Scientist: Which surface of the target does the binder cover?

Colleague: Mostly a face of beta strands, with the neighbouring loops and helix ends. The target is large ribosomal subunit protein bL9 from an unclassified Candidatus Omnitrophota bacterium, and the binder is a nanobody.

Scientist: Here are the sequences, each numbered sequentially rather than by an antibody scheme.

Target: MDIILKTDIDKLGKAGQIKSVKDGFARNYLIPKGLAIEATPMNLKFIELQKERQVKLKEKEKEKAKELAQKLNSRSYTISKKAGAEDKLFGTVTSQDIIDSIKRELPEIDIDKKRVQFDEPIKRLGVYQVPIRLHPDILTRIKVWVVKE

Starting nanobody: EVQLVESGGGLVEAGGSLRLSCVASGLTLSTYEIAWFRQVPGQEREFVSHINGSGGSAYYADSVKGRFTISRDNAKNAMYLQMNELKPDDTAVYYCAADDGSGSSGRPSGAIDFWGQGTQVTVSS

Colleague: The structures are computed, and each change in binding reflects how a model rates that mutant's interface, not a measurement. At the start, the binder's E33, A35, F37 and H50 gather around the target's W145, while CDR2 reaches target S76, T78 and E105. All mutations are in the nanobody, and each mutant is built on and compared with the current lead.

Scientist: What does N52G+S54N do?

Colleague: It is predicted to diminish binding. In CDR2, N52 hydrogen-bonds to the target's S76, T78 and E105, whereas S54 only grazes target S74. Glycine has no side chain to make those bonds, a plausible cause, but the mutant's pose is too uncertain to check.

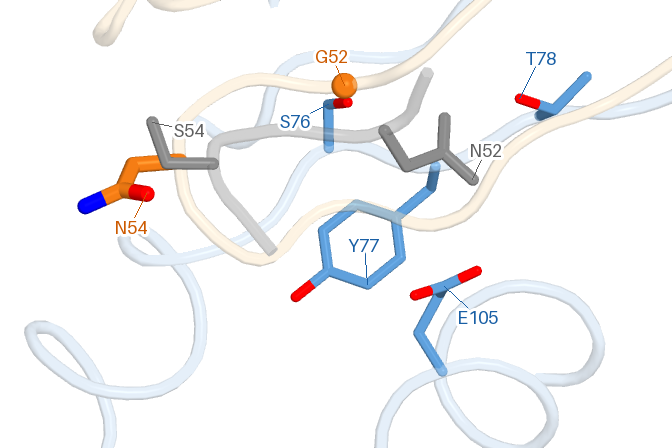
N52G+S54N is overlaid on the earlier pose near target S76, Y77, T78 and E105, with old side chains gray, new ones orange and target residues blue. Throughout, dashed lines are the polar contacts of just the one model drawn; the discussion ignores those that don't recur across predictions.

Scientist: And N52R+G101D?

Colleague: Predicted binding stays about the same. R52 keeps a hydrogen bond to target T78 and forms a salt bridge with E105, but gives up S76. In CDR3, D101 only brushes target K143, although the binder's D99 gains a salt bridge to it. The gains and losses may cancel, and the starting design remains the current lead.

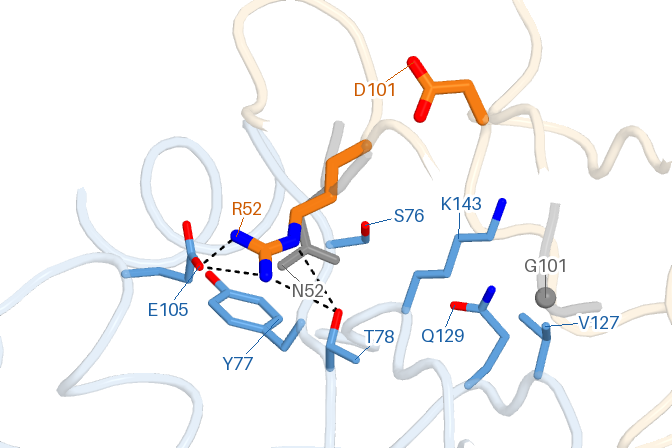
N52R+G101D is shown with target S76, T78, E105 and K143.

Scientist: How does A35T+S57R fare?

Colleague: This pair is predicted to diminish binding sharply. A35, in CDR1, rests against the target's W145, and S57, in CDR2, hydrogen-bonds to target E105. Threonine may crowd the tryptophan, or arginine may be too long for serine's place. With no reliable pose, I can't tell which.

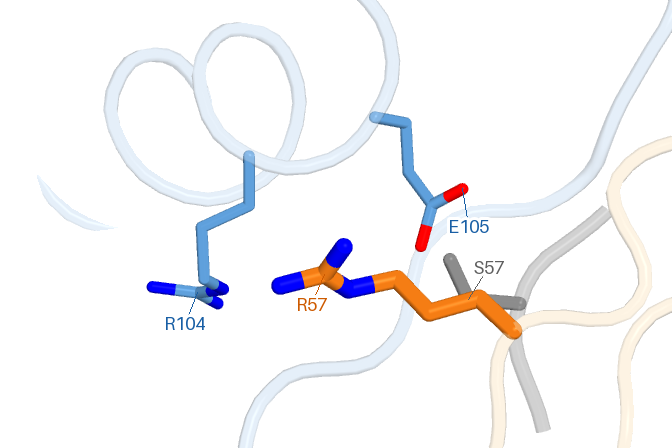
S57R is shown with target R104 and E105.

Scientist: What about E33D+G101A?

Colleague: It is predicted to boost binding, so it becomes the current lead. E33 hydrogen-bonds to target S76 and lies against K143 and W145. D33 keeps the S76 bond, adds one to W145 as the binder's H50 loses its own, and forms a salt bridge with K143. The shorter side chain seems to place the negative charge better. A101 hardly touches the target, but the mutations arrive together, so neither gets sole credit.

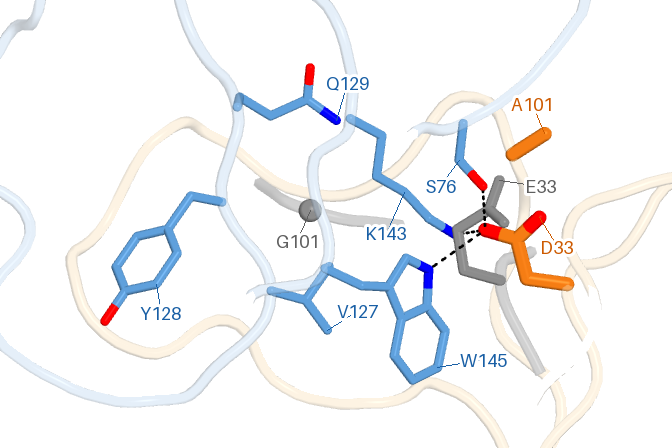
E33D+G101A is shown with target S76, Q129, K143 and W145.

Scientist: With those carried forward, what does N52L+G55D give?

Colleague: Little change in predicted binding. L52 still leans on target S76 but cannot make asparagine's hydrogen bonds to S76 and T78. Also in CDR2, D55 turns a faint contact with target R75 into a salt bridge, though it sits near the like-charged E105. These effects may offset one another, and asparagine at 52 appears replaceable.

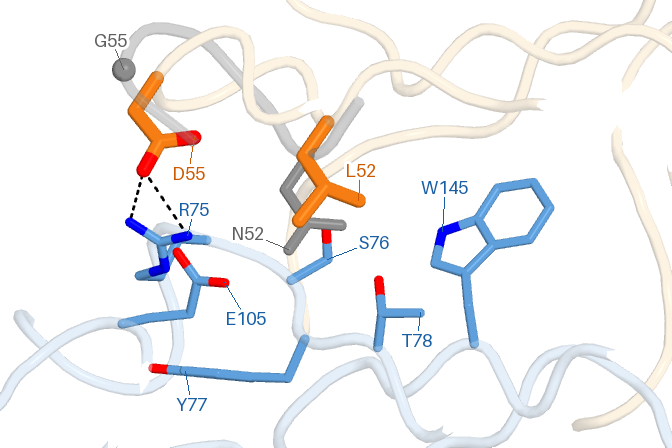
N52L+G55D is shown with target R75, S76, T78 and E105.

Scientist: And G53F+G55D?

Colleague: That combination is predicted to diminish binding. G53 scarcely reaches target S76, while F53 lays its ring against S74 and R75. D55 again sits between attraction to R75 and repulsion from E105. Meanwhile, the binder's N52 loses its hydrogen bond to target T78, and S57 its bond to E105. The new contacts may not make up for that disturbance of CDR2.

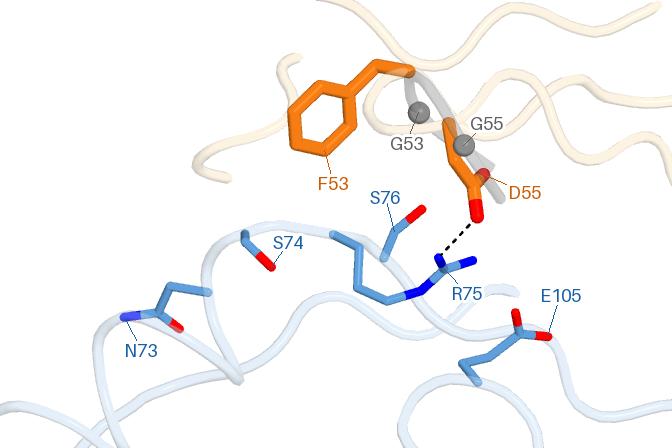
G53F+G55D is shown with target S74, R75, S76 and E105.

Scientist: What happens with A35V+Y59Q?

Colleague: The model expects it to diminish binding greatly, and finds no dependable pose. In the current lead, Y59 of CDR2 covers target T78 and hydrogen-bonds to E105, a double role that glutamine may not fill. Valine, like threonine earlier, puts a branched side chain beside target W145. That hints at little room around the binder's A35, though neither substitution appears alone.

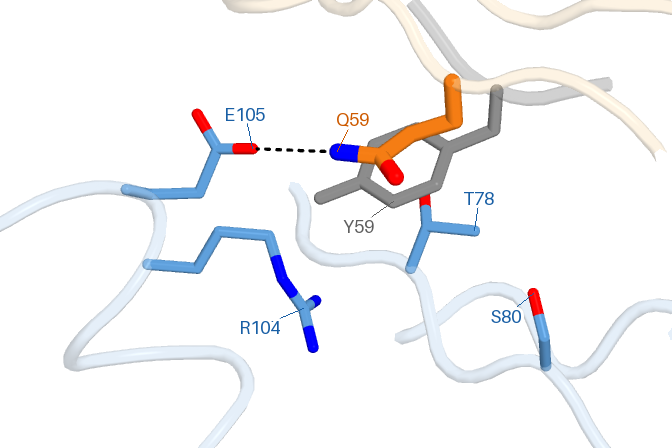
Y59Q is shown with target T78, S80, R104 and E105.

Scientist: How about S102A+G106Q, in CDR3?

Colleague: Binding is predicted to be essentially unchanged. S102 uses its backbone to hydrogen-bond to target Q129, whereas A102 merely grazes N73. G106 barely reaches Q129, and Q106 makes no lasting contact. Neither position seems to contribute much through its side chain in this pose.

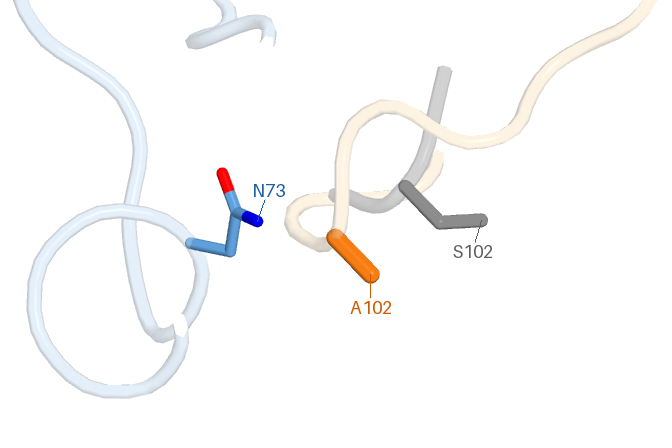
S102A is shown with target N73.

Scientist: And Y59E+G103E?

Colleague: Together they are predicted to diminish binding. E59 still touches target T78, but tyrosine's hydrogen bond to E105 gives way to a meeting of negative charges, which is probably unfavorable. In CDR3, E103 remains as peripheral as the glycine, only skimming target Q129.

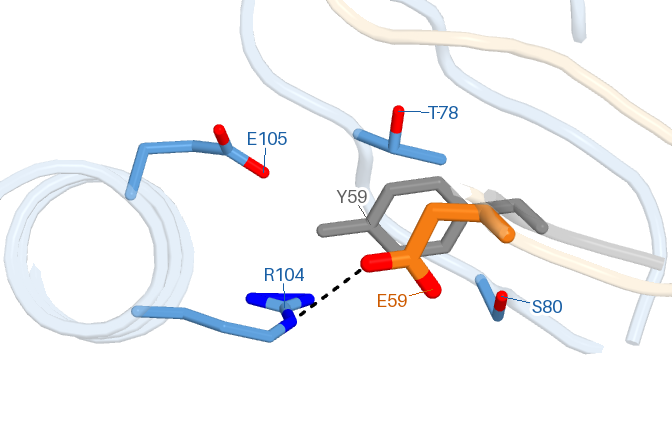
Y59E is shown with target T78, S80, R104 and E105.

Scientist: What does G55R+Y59A do?

Colleague: It too is predicted to diminish binding. R55, like the glycine, hardly touches target R75. A59 keeps contact with target T78 but cannot bond to E105. Since alanine brings no charge, repulsion may not be the whole story at 59, and the tyrosine itself may matter.

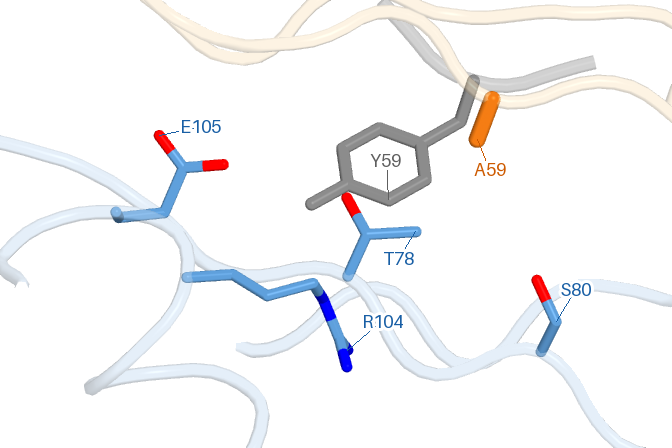
Y59A is shown with target T78, S80, R104 and E105.

Scientist: What about G55T+A101S?

Colleague: The prediction is that it diminishes binding, despite new contacts. T55 settles against target E105, and S101 trades a slight touch of K143 for a backbone hydrogen bond with S76. However, the binder's D33 loses its salt bridge to K143, D99 its backbone bond to that lysine, and S57 its bond to E105. Those losses probably outweigh the additions.

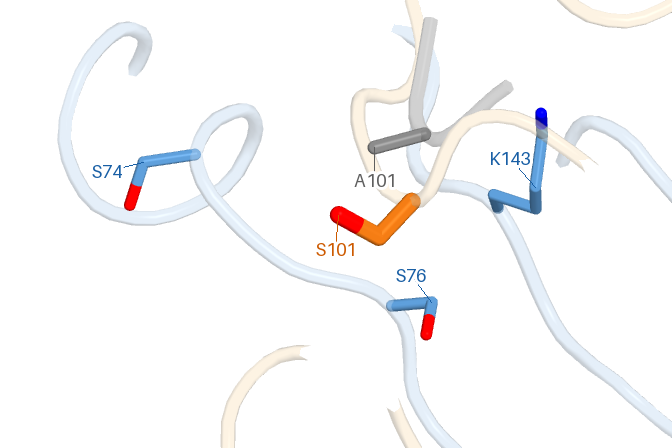
A101S is shown with target S74, S76 and K143.

Scientist: How does G55D+S104Y come out?

Colleague: It is predicted to diminish binding by a wide margin. In the current lead, G55 only brushes target R75, and S104 of CDR3 only brushes Q129. D55 is tolerated alongside L52, so I suspect the bulky tyrosine or the combination. The mutant has no trustworthy pose, and the contacts don't explain the drop.

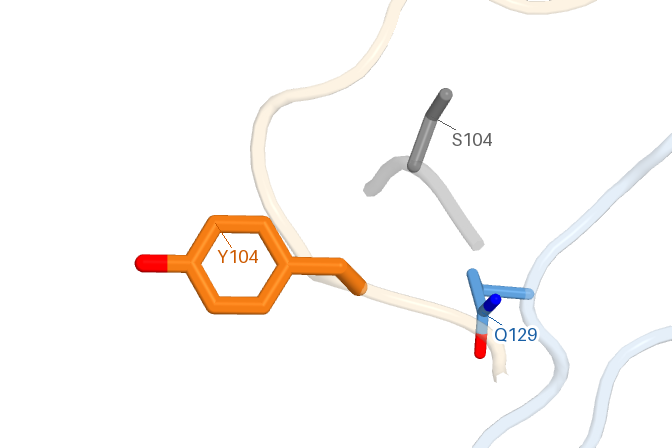
S104Y is overlaid on the earlier pose beside target Q129.

Scientist: And D33Q+G106R?

Colleague: Here the model expects greatly diminished binding and cannot place the binder with confidence. Glutamine removes the charge that pairs D33 with target K143, and its extra length may upset the bonds to S76 and W145. R106 also puts a long, charged side chain where glycine barely meets target Q129. Either could contribute.

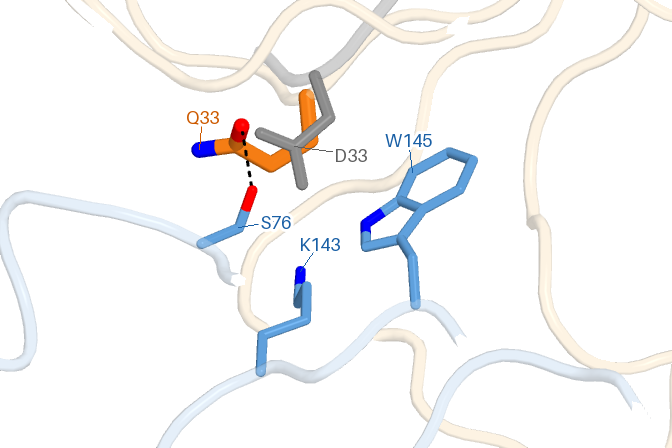
D33Q is shown with target S76, K143 and W145.

Scientist: What does G53F+P108F give?

Colleague: It is predicted to boost binding and becomes the current lead, with a shifted pose. In CDR3, P108 lies against target Y128 and bonds to it through the backbone. F108 instead spreads across L125, G126, V127, W145 and V147, a hydrophobic patch well suited to an aromatic ring. The binder's S105 takes over the Y128 contact, and both it and A101 hydrogen-bond to Q129. F53 covers target S74, R75 and S76, while N52 loses its bond to T78. Since G53F fares worse when paired with G55D, F108 is the likelier driver, but no mutant isolates it.

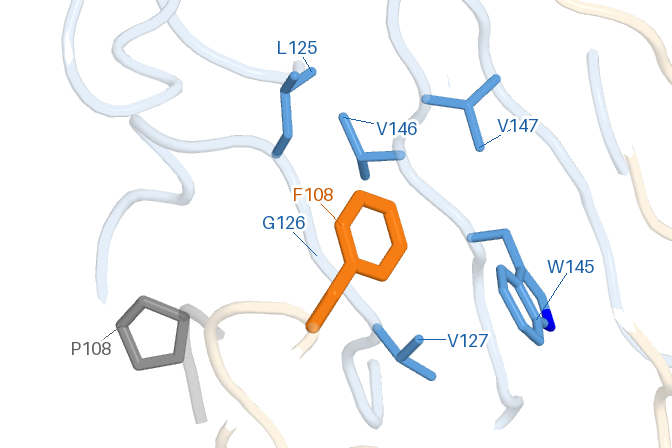
P108F is shown with target L125, G126, V127, W145 and V147, with the old binder overlaid on the new pose.

Scientist: On that background, what about Y59L+G106R?

Colleague: It is predicted to diminish binding severely, leaving no credible pose. Leucine lacks the hydroxyl that Y59 offers target E105. G106 now makes a backbone hydrogen bond with target V127, and arginine may disturb that close approach. Both mutants with R106 fare badly, but each carries another suspect mutation.

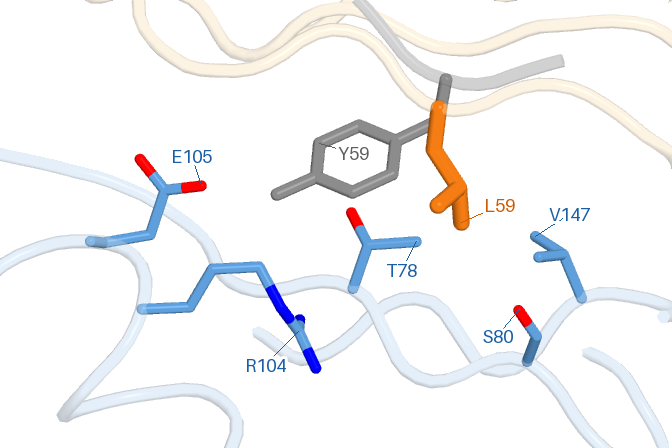
Y59L is shown with target T78, S80, R104 and E105.

Scientist: Which design is best overall?

Colleague: The one carrying E33D+G53F+G101A+P108F. Its predicted binding is far better than the starting design's, although the modelled interface is only moderately confident.

Final nanobody: EVQLVESGGGLVEAGGSLRLSCVASGLTLSTYDIAWFRQVPGQEREFVSHINFSGGSAYYADSVKGRFTISRDNAKNAMYLQMNELKPDDTAVYYCAADDASGSSGRFSGAIDFWGQGTQVTVSS

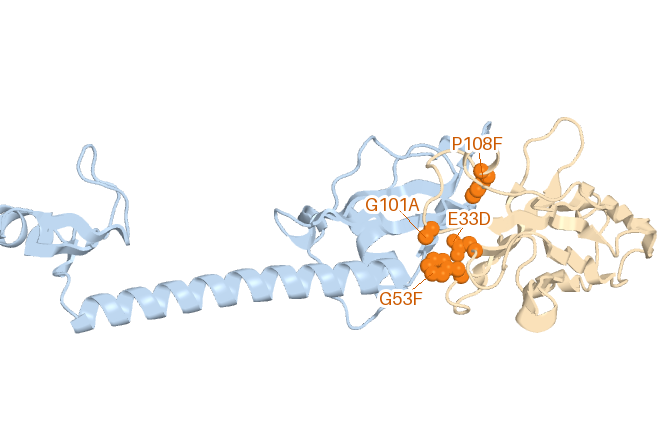
The whole final complex shows the target in pale blue, the binder in pale orange and the changed side chains as orange spheres.

Scientist: So what does this target want from a binder?

Colleague: The predictions favor hydrophobic cover for the target's W145 and the patch around V127 and V147, supplied by the binder's F108, F37, F47 and a small A35. They favor a short acidic side chain at binder position 33, reaching target S76, K143 and W145, with D99 also pairing with K143. Tyrosine suits position 59, spanning target T78 and E105, and every mutant replacing it falls behind. Position 52 accepts several side chains, and phenylalanine at 53 fits over target S74 to S76, at least alongside F108.

In the binder, the predictions argue against branched residues at 35, glycine at 52, a negative charge at 59, tyrosine at 104 and arginine at 106, and they show no benefit from replacing G55. All of this is inferred from paired mutations, but the pattern favors adding hydrophobic contact while keeping the polar links to target K143 and E105.